The starting design was an 80-residue minibinder directed at a bacterial DUF3467 domain-containing protein.

Target sequence: MTEEKEKPKLSPIRIKAKDEILGGVYSNTMIVTHTREEFILDFLAVFPPQGILNSRVIISPGHLKRIVKTLQENMAKYEERFGTIPESPSPEGGAPPQIQA

Starting binder sequence: SSIDEMVVVLGNGSIYRALFEEKPYVKDENGEWKLDEDKIKVEYLDKNGEWRDARKYIDWMIKLTNLLFKPDEDGRPVRK

Backbone model:
């Protein structure tokens, strides 16, 4: 038996990762903006009086919708196993940190 | 296209947003692009999930917007 080798081509996608990406970046602040065509997620590390933009990710609206659903489901599973994630108190009116290039 | 809303989630749990009119950048008398404060609404999310006025932080929001975005030829904020 000679099988046709993967026709049409359905083989797995090859993924390469740069070493600097695999270490990750710290983020304690996130900024989301959108246009009709894309969502922009900016992940910053803010240590007053300074802040730095560590990552900017551009995501289509449809893909972001799937990401949000997946994150919600994963968070629910986490809480099911490990208990409710505590939320910080909701501070009001505090001065935001300055961010410089 | 251009942005119309920017939402900021700070590490201490504070959430702010800027709402932009269509063309929030205008040219000043020197021909330089400047965000028009009257075309931006700045708000924070209170403990009840309601947006409240945060205009006292307008200067901070303008600096943040200019760090992350630039005006196009029509005065709309676009990705750098």
């Amino acid at each position: 038996m000679t099988e046709e080798k993967e026709k049409p081509k359905l083989s797995p996608i090859r993924i390469k990762a740069k070493d600097e990406i695999l270490g990750g970046v710290y983020s304690n602040t996130m900024i989301v903006t959108h246009t009709r065509e894309e969502f922009i997620l900016d992940f910053l590390a803010v240590f007053p009086p300074q802040g730095i933009l560590n990552s900017r990710v551009i995501i289509s609206p449809g893909h972001l919708k799937r990401i949000v659903k997946t994150l919600q489901e994963n968070m629910a599973k986490y809480e099911e196993r490990f208990g409710t994630i505590p939320e910080s108190p909701s501070p009001e009116g505090g001065a935001p940190p300055q961010i410089q290039a | 296209s251009s942005i119309d809303e920017m939402v900021v989630v700070l590490g201490n749990g504070s959430i702010y947003r800027a709402l932009f009119e269509e063309k929030p950048y205008v040219k000043d008398e020197n021909g330089e692009w400047k965000l028009d404060e009257d075309k931006i609404k700045v708000e924070y999310l209170d403990k009840n999930g309601e947006w409240r006025d945060a205009r006292k932080y307008i200067d901070w929001m303008i600096k943040l917007t200019n760090l992350l975005f630039k005006p196009d030829e029509d005065g709309r904020p676009v990705r750098k």

The binder's first strand paired with the target, Val7, Val9 and Gly11 making backbone hydrogen bonds to the target's Val32, Met30 and Asn28. The binder's Met6, Val8, Leu64 and Leu68 gathered around target Ile31, while its Tyr57 and Trp60 met the proline-rich tail. Ser1 hydrogen-bonded to target Glu37, and Arg79 formed a salt bridge with target Glu38. All structures and effects on binding described here were computed, not measured.

## Design 1: position 14

Tyrosine in place of Ser14 left predicted binding unchanged. The serine had only grazed target Pro91, whereas the tyrosine lay along the target's Pro91 to Gly94 and hydrogen-bonded to the backbone there. Extra contact with this probably flexible tail brought no evident benefit.

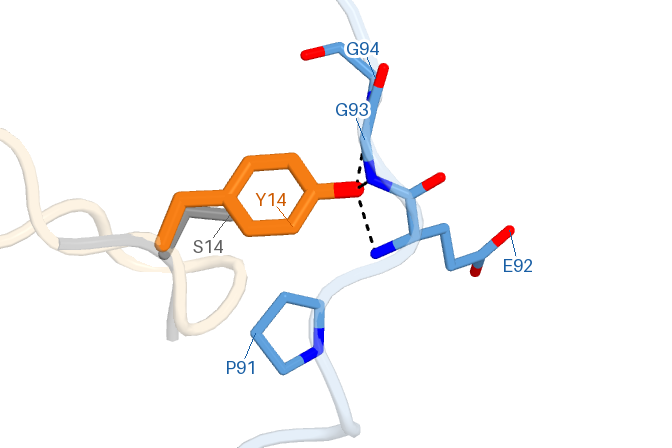
Tyrosine in place of Ser14 beside target Pro91 to Gly94, with the old side chain gray, the new one orange and target residues blue. Dashes in these pictures mark polar contacts in a single prediction; the text goes by what most predictions agree on, which may be fewer bonds.

## Design 2: positions 8 and 60

Isoleucine in place of both Val8 and Trp60 gave a predicted gain. Ile8 kept the strand's contact with target Ile31, offering it a larger nonpolar surface. Helical Ile60 stayed against target Pro96 and reached Gln98, but lacked the tryptophan's hydrogen bond to the Pro97 backbone. Neither replacement could be credited alone, and both were carried forward in the best design so far.

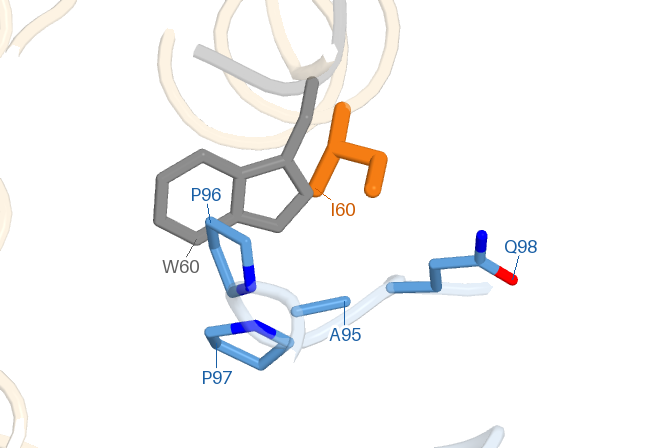
Isoleucine in place of Trp60, with target Ala95 to Gln98.

## Design 3: positions 67 and 68

With isoleucine in place of Leu67 and tyrosine in place of Leu68, the predicted loss was large. The helical leucines had touched target Ile99 and Ile31, respectively, and the new complex could not be modelled reliably. A bulky tyrosine may have crowded the hydrophobic cluster, although this pair alone could not establish that.

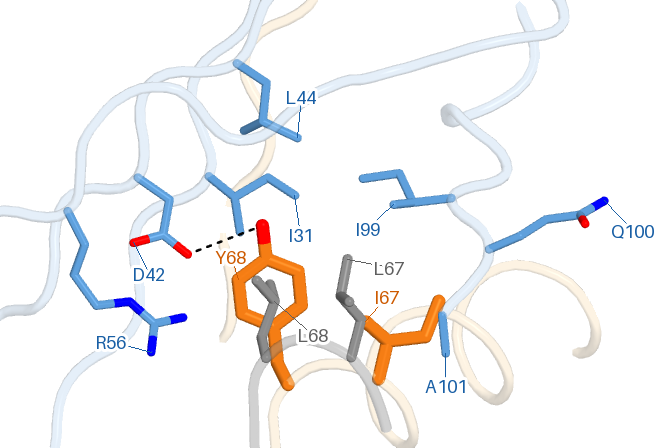
Isoleucine and tyrosine in place of Leu67 and Leu68, with target Ile31, Arg56 and Ile99 among the residues drawn.

## Design 4: positions 3 and 16

Lysine in place of Ile3, together with phenylalanine in place of Tyr16, reduced predicted binding. Ile3 had rested against target Thr33, but the lysine only brushed His34. Phe16 lay along target Gly94 to Pro96, without the hydroxyl that had bonded to the Gly94 backbone. The binder's Ser1 also lost its hydrogen bonds. Either replacement could have been responsible.

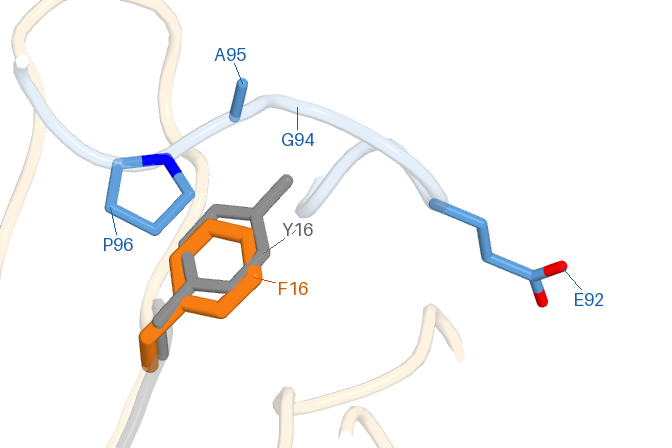
Phenylalanine in place of Tyr16, with target Glu92 and Gly94 to Pro96.

## Design 5: position 46

Phenylalanine in place of Asp46 had essentially no predicted effect. The aspartate had sat at the edge of the interface near target Pro91. The ring reached target Glu92, but the binder's Ser1 and Ile60 lost some contacts, and the replacement was not kept.

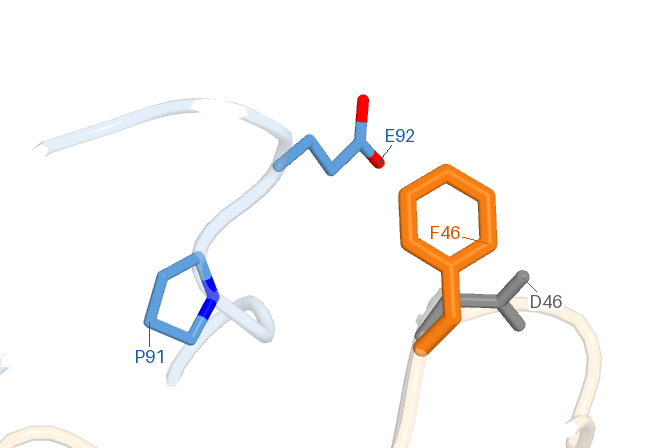
Phenylalanine in place of Asp46, with target Pro91 and Glu92.

## Design 6: position 3

The design with alanine in place of Ile3 was level with the best design so far by the score. The methyl group only skimmed target Thr33 to Thr35, suggesting that the isoleucine's closer contact with Thr33 was dispensable.

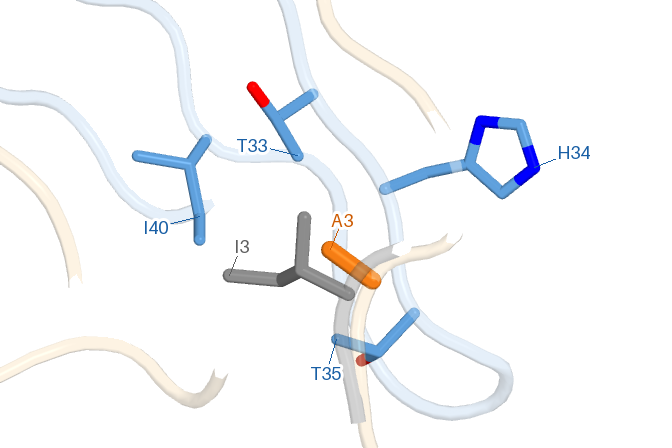
Alanine in place of Ile3, with target Thr33 to Thr35 and Ile40.

## Design 7: position 3

Glutamine in place of Ile3 was predicted to diminish binding sharply. No dependable placement of the binder emerged. Since alanine had been tolerated, lost contact with target Thr33 was an unlikely cause; a longer, polar side chain may instead have been hard to accommodate.

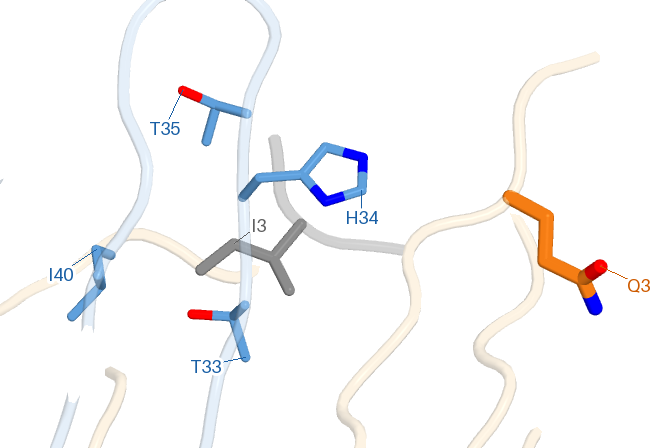
Glutamine in place of Ile3, laid onto the earlier design's pose beside target Thr33 to Thr35 and Ile40.

## Design 8: position 67

Isoleucine in place of Leu67, this time alone, left predicted binding about the same. It preserved the nonpolar contact with target Ile99 and also reached Ala101. The loss in design 3 therefore probably came from Tyr68, by itself or in combination.

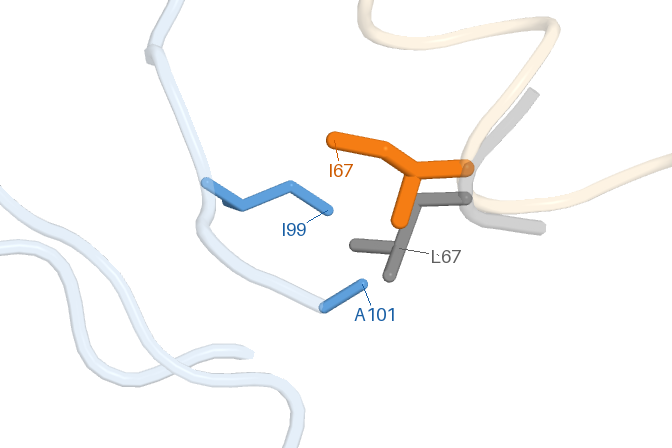
Isoleucine in place of Leu67, with target Ile99 and Ala101.

## Design 9: positions 8 and 44

Glutamine in place of Ile8 and arginine in place of Tyr44 had a strongly negative predicted effect. The binding arrangement became uncertain. Ile8 had lain against target Ile31, and Tyr44 against target Glu92. Burying a polar amide beside Ile31 was a plausible penalty, but the arginine's part was not separated from it.

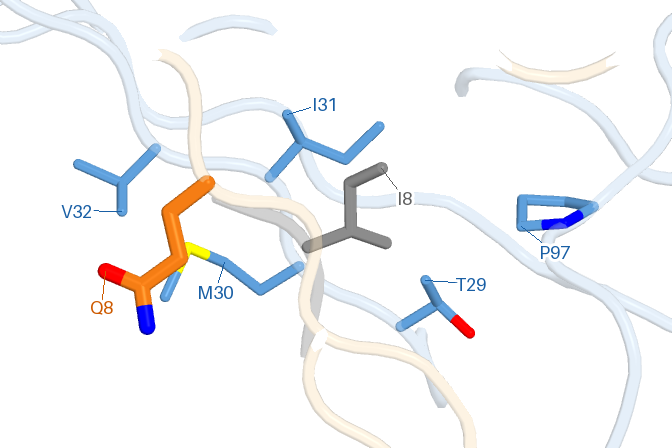
Glutamine in place of Ile8, laid onto the earlier design's pose near target Thr29 to Val32 and Pro97.

## Design 10: position 60

Valine in place of Ile60 made no appreciable difference to predicted binding. The shorter branched side chain still met target Pro96 and Gln98, so the isoleucine's extra carbon seemed unnecessary.

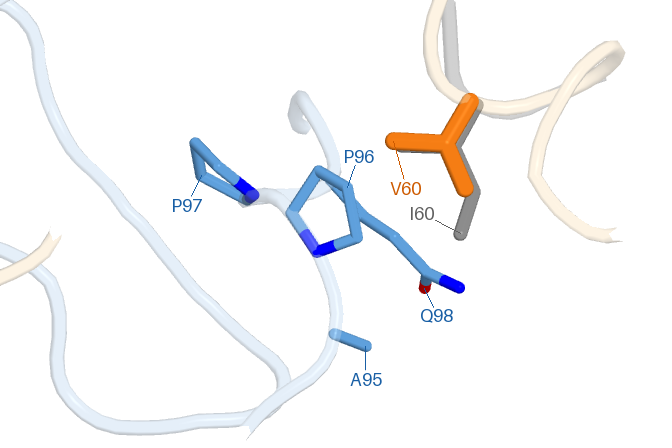
Valine in place of Ile60, with target Ala95 to Gln98.

## Design 11: position 46

With asparagine in place of Asp46, predicted binding was unchanged. The aspartate's faint contact with target Pro91 gave way to no lasting contact. Charged, neutral polar and aromatic residues had now performed alike here, as might be expected at a peripheral position.

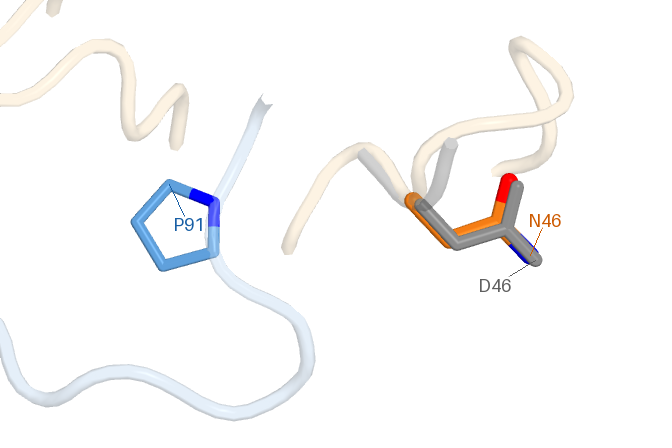
Asparagine in place of Asp46, with target Pro91.

## Design 12: positions 11 and 13

Glutamine in place of Gly11, combined with threonine in place of Gly13, produced a large predicted loss. Gly11 had made a backbone hydrogen bond with target Asn28, while Gly13 had no regular partner. The new model was too uncertain to show contacts. Glycine permits backbone angles that other residues resist, so the turn may have been strained, but neither position could be singled out.

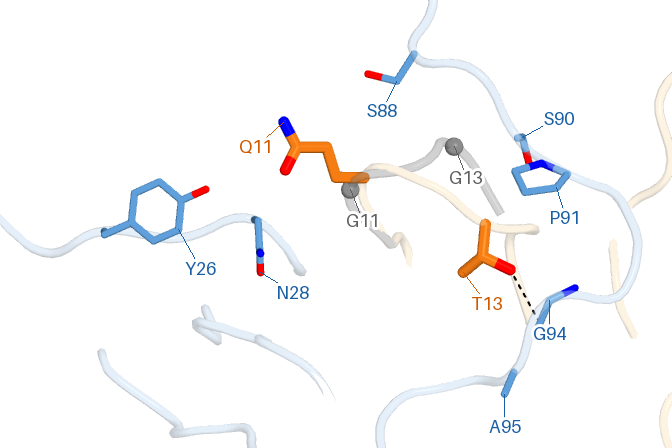
Glutamine and threonine in place of Gly11 and Gly13, with target Tyr26, Asn28 and Ser90 among the residues drawn.

## Design 13: position 1

The design with lysine in place of Ser1 was inferior by the score. Serine had hydrogen-bonded to target Glu37 and the backbone of Arg36, whereas lysine made only glancing contact with Thr35 and Glu37. A short hydroxyl group apparently suited this target loop better than a long, positively charged chain, despite the nearby glutamate.

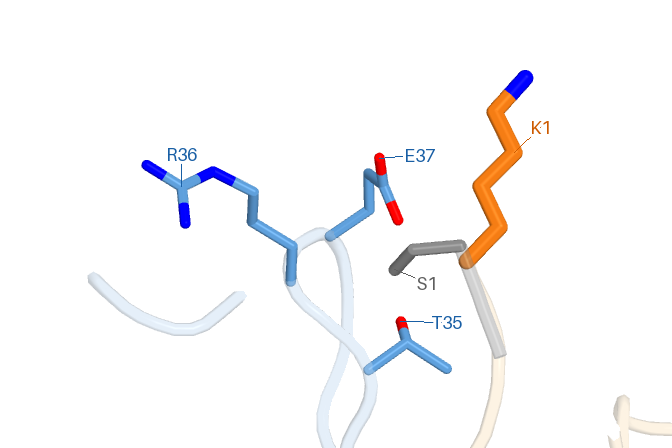
Lysine in place of Ser1, with target Thr35, Arg36 and Glu37.

## Design 14: position 11

Tyrosine in place of Gly11 improved predicted binding. The backbone hydrogen bond with target Asn28 survived, another formed with Thr29, and the ring settled against the target's Asn28, Val46 and Pro48. It probably helped by covering a largely nonpolar patch that glycine could not reach. Position 11 thus did not require glycine, and this became the best design so far.

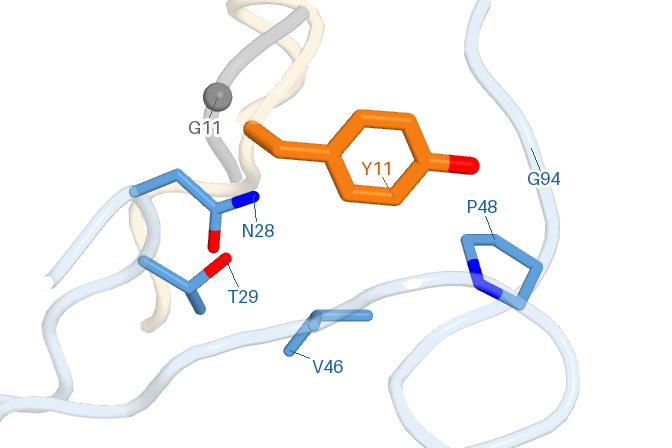
Tyrosine in place of Gly11, with target Asn28, Thr29, Val46, Pro48 and Gly94.

## Design 15: position 69

Leucine in place of Phe69 was predicted to boost binding, and it was carried forward. The phenylalanine had touched target Thr33, yet the leucine kept no consistent contact with the target. The binder's Ile3 gained target Thr35, while its Ser14 and Met61 lost contacts with the tail. These changes did not clearly explain the gain.

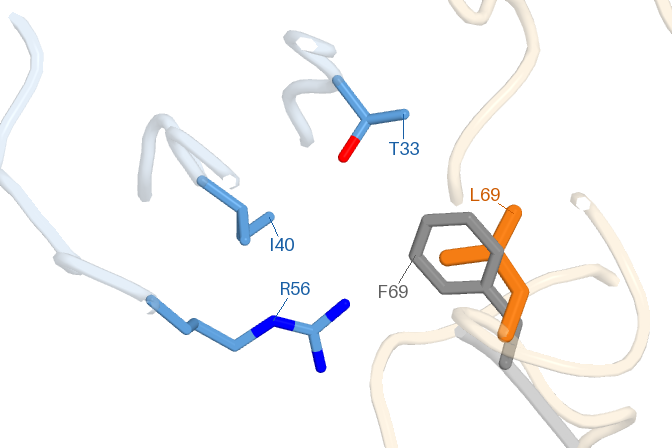
Leucine in place of Phe69, with target Thr33, Ile40 and Arg56.

## Design 16: position 3

Phenylalanine in place of Ile3 greatly reduced predicted binding. The ring added target His34 and Ile40 to the isoleucine's partners, Thr33 and Thr35. However, the binder's Ser1 lost hydrogen bonds to the target loop, and its Met6 parted from target Thr33. As with glutamine, a longer side chain may have fitted poorly, here displacing its neighbors.

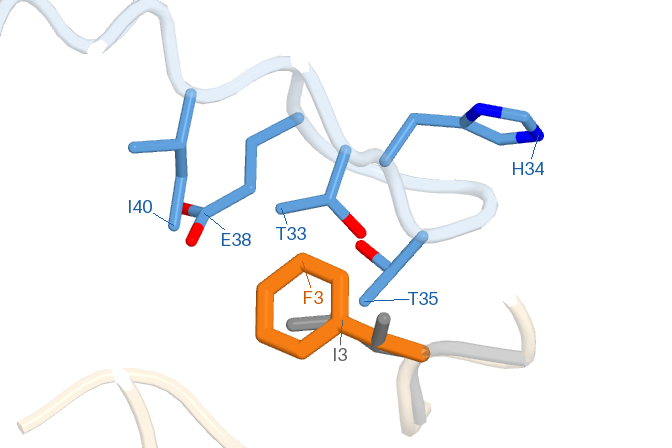
Phenylalanine in place of Ile3, with target Thr33 to Thr35, Glu38 and Ile40.

## Design 17: position 45

Threonine in place of Leu45 gave neither a predicted gain nor a loss. The leucine had scarcely reached target Ser90, and the threonine had no persistent partner, consistent with a position outside the main interface.

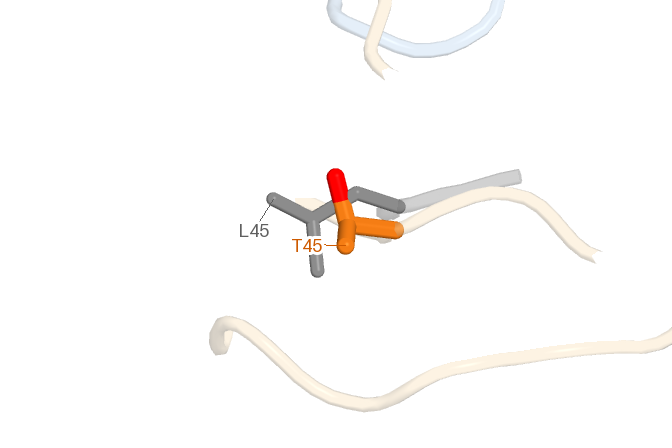
Threonine in place of Leu45, with no target residue close enough to be drawn.

## The final design and the target's preferences

Design 15 was the best overall, carrying Ile8, Tyr11, Ile60 and Leu69. It was far superior to the starting design by the score, and its interface was predicted with confidence.

Final binder sequence: SSIDEMVIVLYNGSIYRALFEEKPYVKDENGEWKLDEDKIKVEYLDKNGEWRDARKYIDIMIKLTNLLLKPDEDGRPVRK

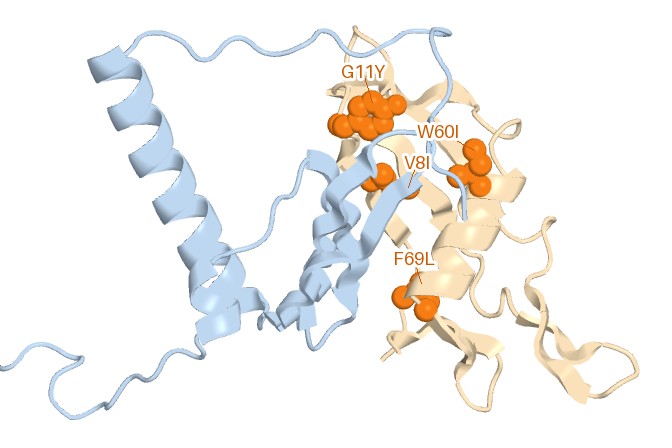
The final complex, with the target pale blue, the binder pale orange and the side chains that differ from the start as orange spheres.

The predictions favored a binder that paired its backbone at positions 7, 9 and 11 with the target's Val32, Met30 and Asn28, and surrounded target Ile31 with nonpolar side chains at 6, 8, 64 and 68. Tyrosine at 11 extended this interface onto target Val46 and Pro48. Serine at 1 suited the target's Arg36 and Glu37, and the salt bridge from Arg79 to target Glu38 persisted, although that arginine was never varied. Isoleucine or alanine served at 3, isoleucine or valine at 60, and leucine was preferred to phenylalanine at 69.

The predictions argued against lysine at 1, glutamine or phenylalanine at 3 and, less certainly because they came in pairs, glutamine at 8, tyrosine at 68 and the joint replacement of both glycines at 11 and 13. Adding contacts with the target's tail from positions 14, 46 or 67 brought no predicted advantage.